The target was a GYD domain-containing protein from Alphaproteobacteria.

Target sequence: MSTYWITFRIHDSGNSQERRDDLYAAINDISTMWWVEPTSFIVFESSESADTIAAKAKAAIRPSVDIVLLGMTEFKTARLIGAAVDHDIDQLIPFLKRV

Starting nanobody, numbered sequentially along the chain: QVQLQESGGGLVQAGGSLRLSCAASEHDDSIYVLGWFRQAPGKEREFVAAIDLKRDSTYYADSVKGRFTISRDNAKRTQYLQMSSLKPEDTAVYYCAAGRISFFVDEARYYKYWGQGTQVTVSS

Modelled complex:
Amino acid sequence: MSTYWITFRIHDSGNSQERRDDLYAAINDISTMWWVEPTSFIVFESSESADTIAAKAKAAIRPSVDIVLLGMTEFKTARLIGAAVDHDIDQLIPFLKRV
Amino acid sequence: QVQLQESGGGLVQAGGSLRLSCAASEHDDSIYVLGWFRQAPGKEREFVAAIDLKRDSTYYADSVKGRFTISRDNAKRTQYLQMSSLKPEDTAVYYCAAGRISFFVDEARYYKYWGQGTQVTVSS
Repeated sequence: MSTYWITFRIHDSGNSQERRDDLYAAINDISTMWWVEPTSFIVFESSESADTIAAKAKAAIRPSVDIVLLGMTEFKTARLIGAAVDHDIDQLIPFLKRV
Repeated sequence: QVQLQESGGGLVQAGGSLRLSCAASEHDDSIYVLGWFRQAPGKEREFVAAIDLKRDSTYYADSVKGRFTISRDNAKRTQYLQMSSLKPEDTAVYYCAAGRISFFVDEARYYKYWGQGTQVTVSS
């Protein structure tokens, strides 16, 4: 199990709503826990590899106009600012400090 | 093509109870959320309750919390909404729904399949 984050921009043309929904469904399918309070940003836990996740995300979007960035936190440094109410983020990122 | 059909609506006195049922025509392995929404005349459709099938957790709108219970029976492909302590404000058409995305259980746009609705009328 690894914790990932993904951020994205779906270009507002064609079937953009369907592509956005397909991306959410693809990440939801392989997630065991998640945090989705910010727009276009998901923190999630999955047993899949980064390469497998990236392939699933790519299949859901139009890579010529859409953007997806997938990563993991390597330096164990995170700060959360503001009115987040879904405490699953604390389990996903146990080194998180609220400021 | 999953089809959903509600039943159990009707006229009930304030303080009474009703149980709504929603049957699915077939199984779909990609469904991760089951929900109920309602729409009163002249108002927008609002969230009532949901089951997140990925985490086996339930969610309720504040206005119904403690009075309504969502549940399901997998063998019958049926979800239920048990309503108690009904108020005139609960009068609405109730819709069952199912979707592939359980990230946003209270947002109707993420539900793929919808029933036709069943009327619940609570008289004072």

All structures and effects on binding were predicted by computer modelling rather than measured.

## Design 1

The starting nanobody, the first template, received Y32F in CDR1, R55I in CDR2, and F103L and F104Y in CDR3. Y32 had hydrogen-bonded to target D29, and R55 had contacted target W34 and formed a salt bridge with D88. F103 had nestled among target Y24, I27, N28, W34, V36 and I42, while F104 lay against Y24 and V36.

The predicted effect on binding was strongly detrimental. No reliable binding arrangement emerged. Polar links and a largely hydrophobic contact were altered together, so no single change could be blamed.

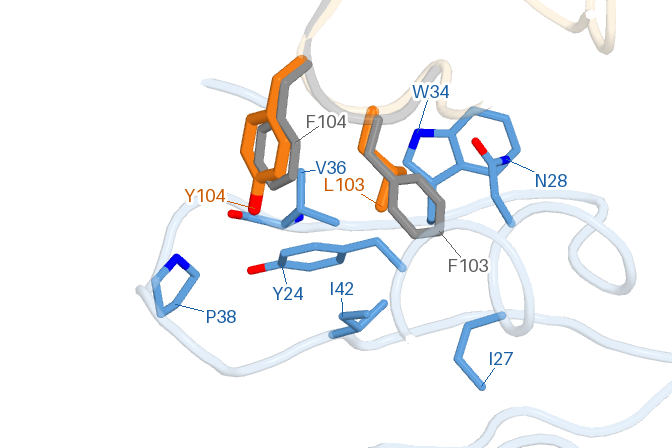
F103L and F104Y are overlaid on the earlier pose near target Y24, W34 and V36, with old side chains gray, new ones orange and target residues blue. The close-ups each come from a single predicted structure, whose polar contacts are dashed; the text follows the consensus of the predictions, so the two can differ.

## Design 2

S30T in CDR1 and V105P in CDR3 replaced residues that had no persistent contact with the target.

The modelled interface was plausibly as stable as before, and the template was retained. Neither new residue engaged the target, and the loops apparently tolerated threonine's extra methyl group and proline's rigidity.

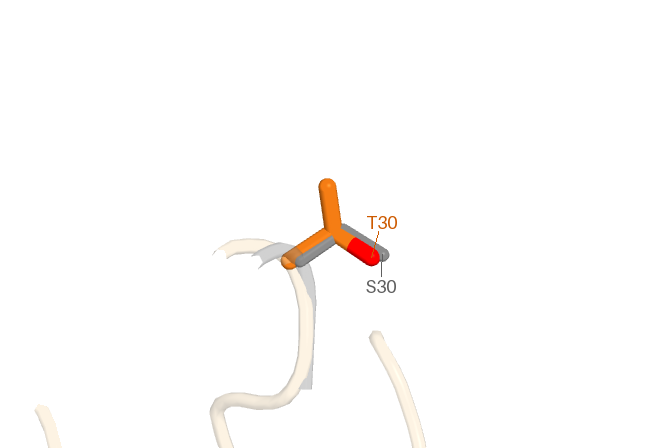
S30T is shown with no target residue close enough to draw.

## Design 3

Y32H was combined with S57R in CDR2. Y32 had rested against target D29 and hydrogen-bonded to it, whereas S57 had made no lasting contact.

Predicted binding surpassed that of the template, and this design replaced it. H32 preserved both interactions with D29, and R57 formed a salt bridge with target D88. Binder K54 and R55 also gained contacts with target D29 and T32, respectively. Pairing a long, positive side chain with the acidic D88 plausibly helped, although neither change was tested alone.

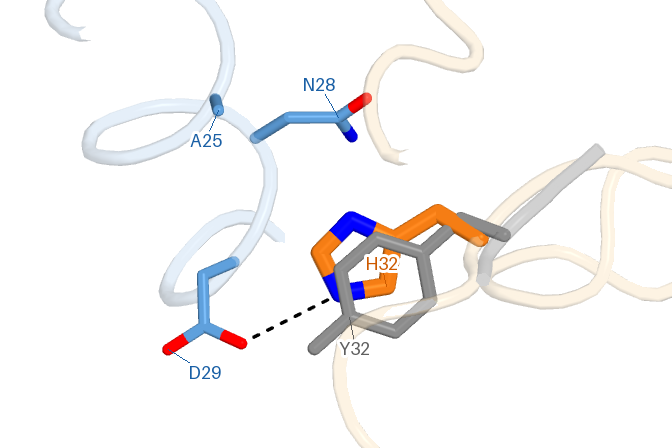
Y32H is shown beside target A25, N28 and D29.

## Design 4

H32N was paired with V105P. H32 had both pressed against and hydrogen-bonded to target D29, while V105 had no regular partner.

Here the changes lowered predicted binding. N32 kept only the hydrogen bond, and P105 made no steady contact. Binder K54 lost its close fit against target D29, as did R55 against T32. The smaller asparagine may have supported this region less well in this template, but proline's contribution could not be separated.

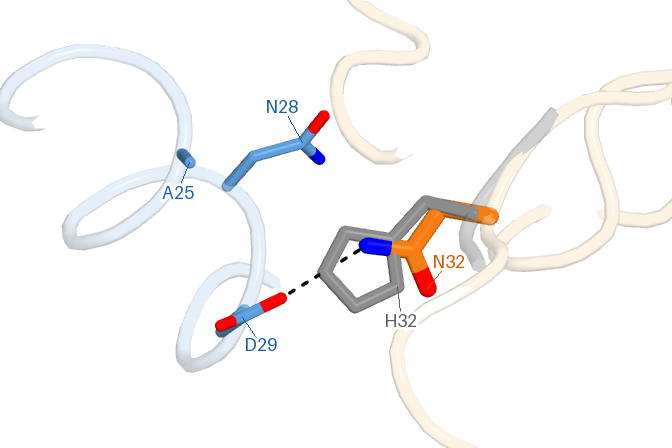
H32N is shown beside target A25, N28 and D29.

## Design 5

F103I and Y110L replaced two aromatic residues in CDR3. F103 had occupied the patch around target Y24, W34 and V36, while Y110 had only grazed D21 and Y24.

The variant fell far below the template in predicted binding, and the model could not place it with confidence. Isoleucine is hydrophobic, but its branched shape probably could not cover the patch as a flat ring did. Y110L may also have contributed.

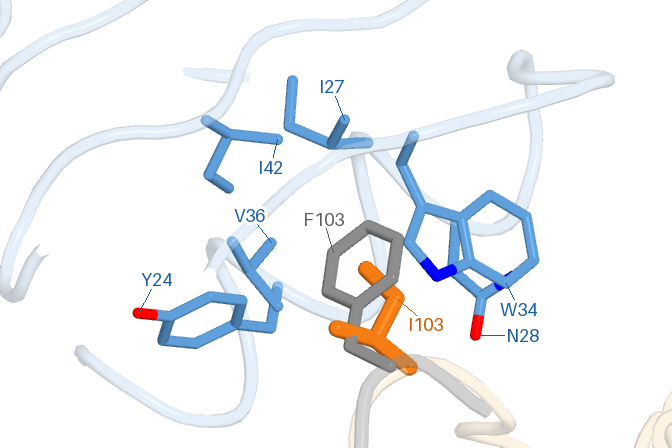
F103I is shown among target Y24, I27, N28, W34, V36 and I42.

## Design 6

H32F and Y110F placed phenylalanine at two positions. H32 had hydrogen-bonded to target D29, and Y110 had lightly touched target D21 and Y24.

The pair appeared to compromise binding in the model. F110 settled more firmly against D21 and Y24, but F32 lost D29 and only brushed target N28. Binder K54, R55 and R109 also lost close contacts with target D29, T32 and Q17, respectively. Phenylalanine has no side-chain donor for a carboxylate, which may explain the decline.

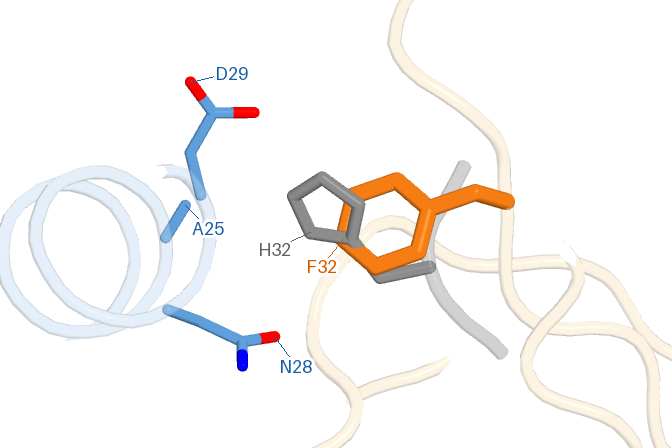
H32F is shown beside target A25, N28 and D29.

## Design 7

D52Q in CDR2 was combined with F104W. D52 had lain against target W34, and F104 against target Y24 and V36.

The computed effect on binding was neutral, so neither change was adopted. W104 kept the same partners, suggesting room for a larger ring, while Q52 met W34 only marginally. Binder H32 and K54 gained interactions with target N28, but R55 lost target T32. These shifts may have offset one another.

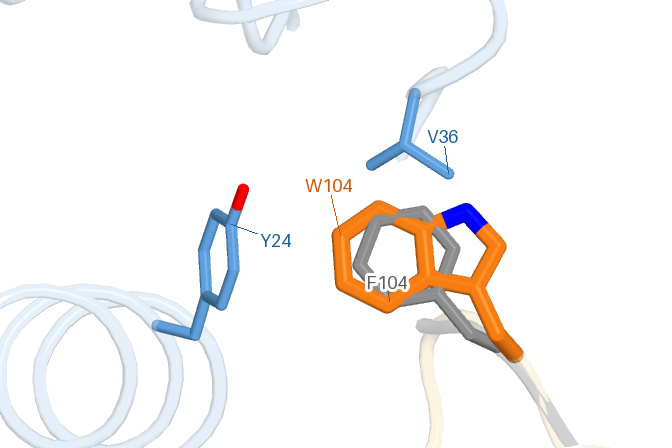
F104W is shown beside target Y24 and V36.

## Design 8

F103I and F104Y altered the neighboring phenylalanines. Both had contacted target Y24 and V36, with F103 also reaching I27, N28, W34 and I42.

The predicted interface was plausibly far less stable, and no dependable pose was obtained. Every design so far that replaced F103 had behaved this way, pointing to the loss of its ring. Any cost of the added hydroxyl at position 104 remained unresolved.

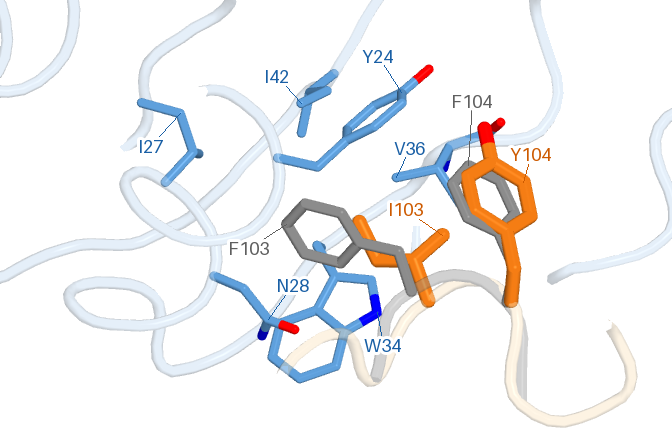
F103I and F104Y are overlaid on the earlier pose near target Y24, W34 and V36.

## Design 9

R100F and Y110T were introduced into CDR3. R100 had formed a salt bridge with target D22 and leaned on A25, while Y110 had skimmed D21 and Y24.

Predicted binding trailed that of the template. F100 made only glancing contact with target A25 and N28, and T110 had no stable partner. Binder K54 lost a hydrogen bond to the target S31 backbone, and R109 lost target Q17. Removing a positive charge that faced an acidic helix was a plausible cause, as was removing the tyrosine ring.

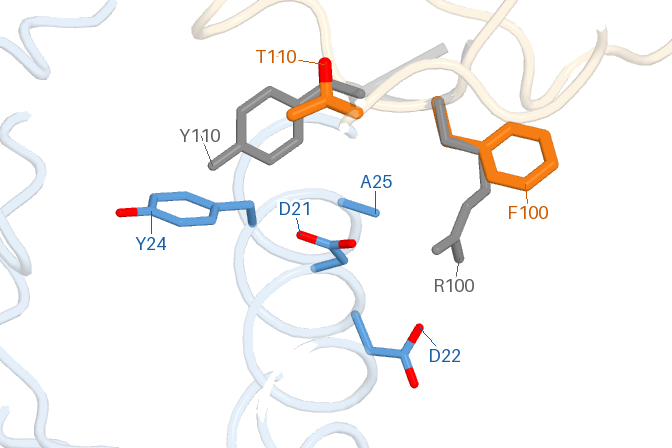
R100F and Y110T are shown near target D21, D22, Y24 and A25.

## Design 10

R100S was paired with F103L. R100 had been salt-bridged to target D22, and F103 had covered the hydrophobic patch around target Y24 and W34.

Here the changes sharply lowered predicted binding, leaving no credible model of the complex. Serine could not supply the charge pair, and leucine, like isoleucine, probably fitted the patch poorly.

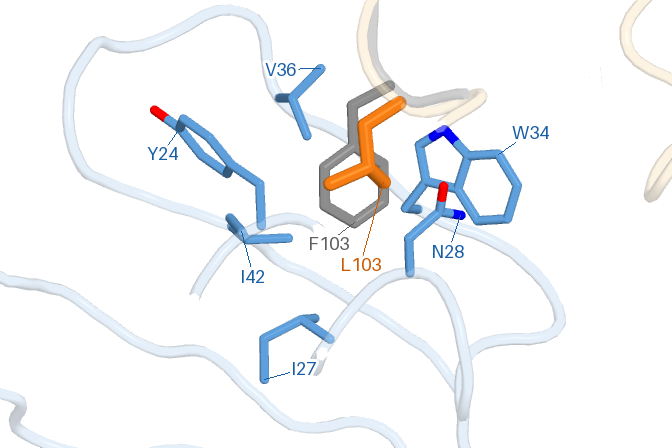
F103L is shown among target Y24, I27, N28, W34, V36 and I42.

## Design 11

R55K and R100G replaced two arginines. R55 had contacted target T32 and W34 and paired with D88, while R100 had contacted target A25 and paired with D22.

The variant underperformed the template in predicted binding. K55 retained W34 and the D88 salt bridge but lost T32, and G100 only grazed target N28. Binder K54 traded its close fit against target D29 for a hydrogen bond to the N28 backbone. Binder H32 lost its hydrogen bond to D29, and I101 lost target D21. Since lysine preserved much of R55's role, the missing D22 salt bridge seemed the likelier cause.

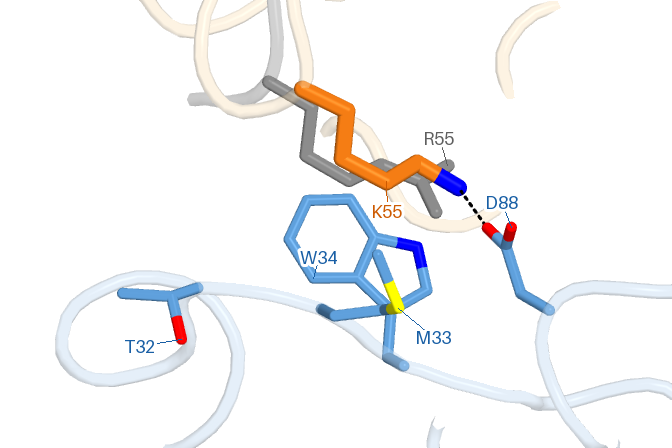
R55K is shown beside target T32, M33, W34 and D88.

## Design 12

R55S, R57N, F103Y and R109I were made together. R55 and R57 had formed salt bridges with target D88, and CDR3 residue R109 with target D21. F103 had filled the hydrophobic patch.

The set appeared to compromise predicted binding severely, and the nanobody's position became uncertain. Losing positive charges opposite acidic residues could account for this, as could introducing a hydroxyl into a largely nonpolar site.

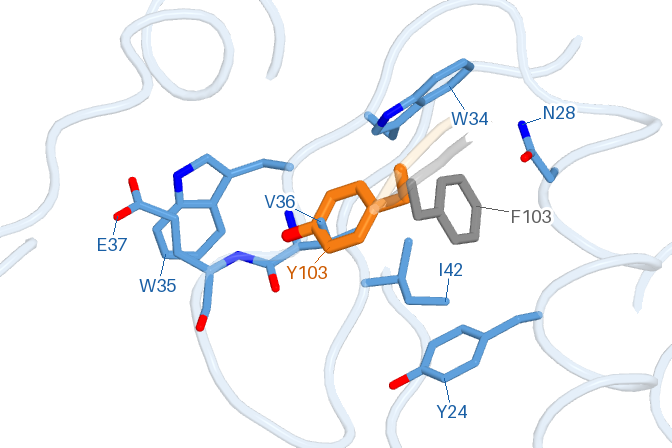
F103Y is overlaid on the earlier pose near target Y24, W34, V36 and I42.

## Design 13

D52Q was combined with D106G in CDR3. D52 had rested on target W34, and D106 had not consistently touched the target.

The predicted effect on binding was favorable, and this design became the template. Q52 touched W34 lightly, and G106 had no steady partner. Binder H32 gained contact with target N28, K54 traded its fit against D29 for a hydrogen bond to the N28 backbone, and R55 shifted from target T32 to M33. Similar contacts had brought no gain in design 7, so they explained little. Removing two negative charges near an acidic surface may have helped, as may glycine's flexibility.

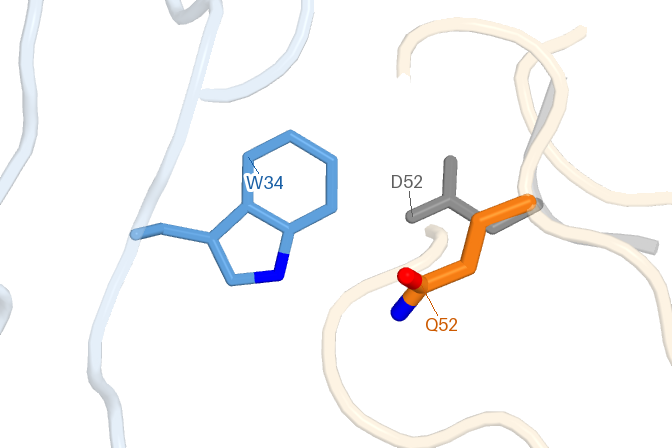
D52Q is shown beside target W34.

## Design 14

S30T, H32N, F104W and V105P were introduced together. S30 had brushed target D29, and H32 had contacted N28 and D29, hydrogen-bonding to the latter. F104 had lain against target Y24 and V36, while V105 had no regular partner.

The modelled interface was plausibly more stable, and all four changes entered the template. N32 kept N28 and the D29 hydrogen bond, while the other new residues behaved like their predecessors. Binder K54 regained its fit against D29 but lost hydrogen bonds to the target N28 and S31 backbones, and R55 lost M33.

The contacts did not explain the gain. Each change had already appeared in a neutral or weaker design, suggesting that their value depended on the combination or the template.

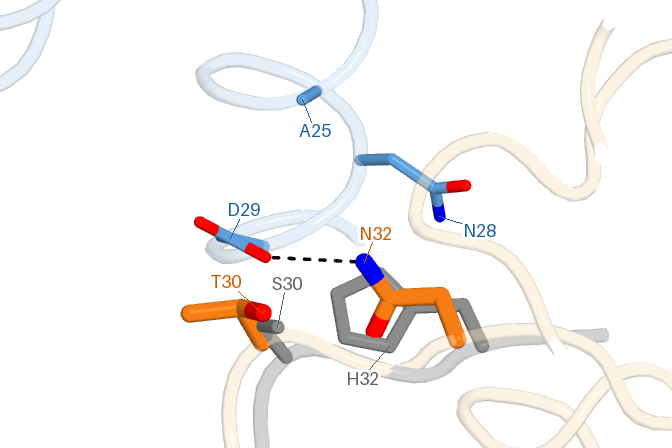
H32N and S30T are shown near target A25, N28 and D29.

## Design 15

R57I was paired with Y110A. R57 had formed a salt bridge with target D88, and Y110 had made marginal contact with target D21 and Y24.

Predicted binding trailed that of the template by a wide margin. Neither new residue held a contact. Binder R55 moved from target W34 toward T32 and M33, while S102 gained W34. Losing the salt bridge probably mattered, but every design replacing Y110 had also fared worse, so that residue may have supported the loop.

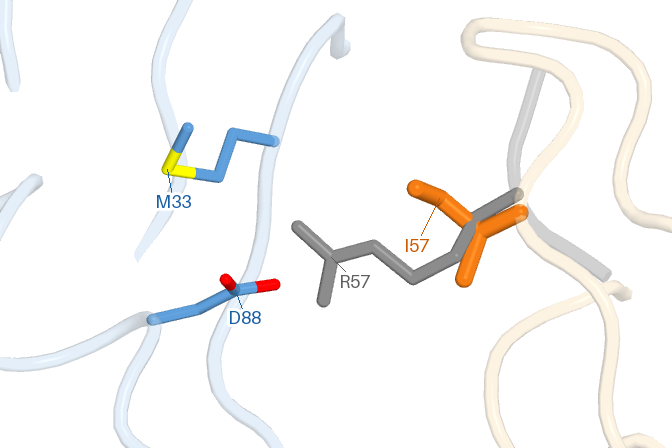
R57I is shown near target M33 and D88.

## Design 16

D28T in CDR1 and A108E in CDR3 changed binder residues without persistent target contacts.

Here the changes kept predicted binding steady and were not adopted. Neither new residue engaged the target. Binder T30 drew closer to target D29, and R100 switched its salt bridge from target D22 to D29. With net charge unchanged, one acidic partner apparently served about as well as the other.

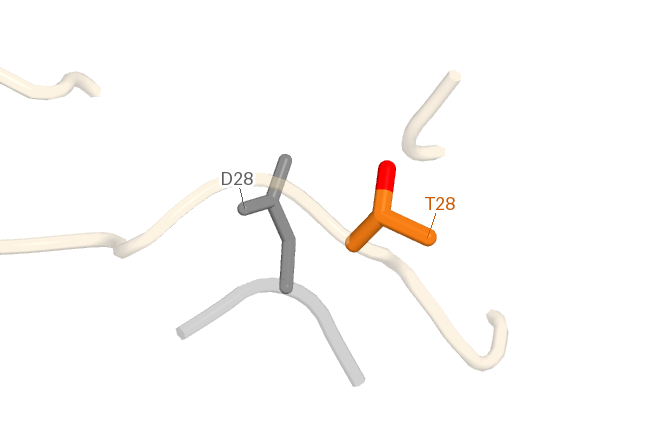
D28T is shown with no target residue close enough to draw.

## The resulting nanobody

Design 14 was the best overall, with a confidently modelled interface and predicted binding far above that of the start. It carried S30T, Y32N, D52Q, S57R, F104W, V105P and D106G.

Final sequence: QVQLQESGGGLVQAGGSLRLSCAASEHDDTINVLGWFRQAPGKEREFVAAIQLKRDRTYYADSVKGRFTISRDNAKRTQYLQMSSLKPEDTAVYYCAAGRISFWPGEARYYKYWGQGTQVTVSS

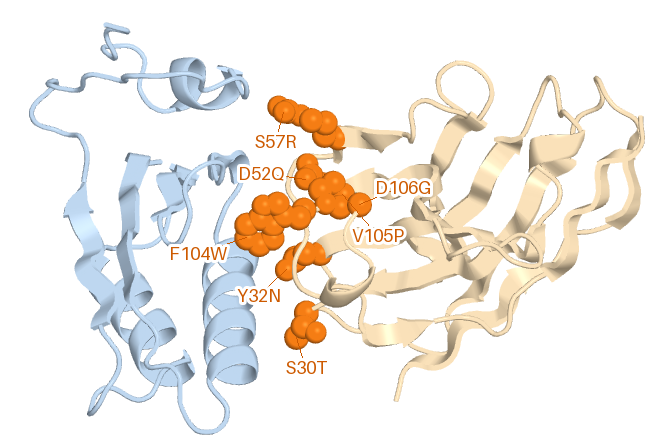
The whole final complex is shown with the target pale blue, the binder pale orange and the changed side chains as orange spheres.

## What the predictions favored

The predictions favored a hydrophobic CDR3 center with phenylalanine at position 103, set against target Y24, I27, N28, W34, V36 and I42. Every design with leucine, isoleucine or tyrosine there lacked a reliable pose, although each carried other changes. Alongside it, I101 covered target D21, Y24 and A25, S102 hydrogen-bonded to N28, and position 104 accepted phenylalanine or tryptophan.

Around this center, the predictions favored positive side chains facing target acids: R55 and R57 at D88, R100 at D22, and R109 at D21. Binder K54 engaged target D29 and W34, and position 32 suited a hydrogen-bond donor for D29, with histidine or asparagine preferred according to context. The changes to avoid were replacing F103, neutralizing these arginines, placing phenylalanine at position 32 and, less certainly, replacing Y110.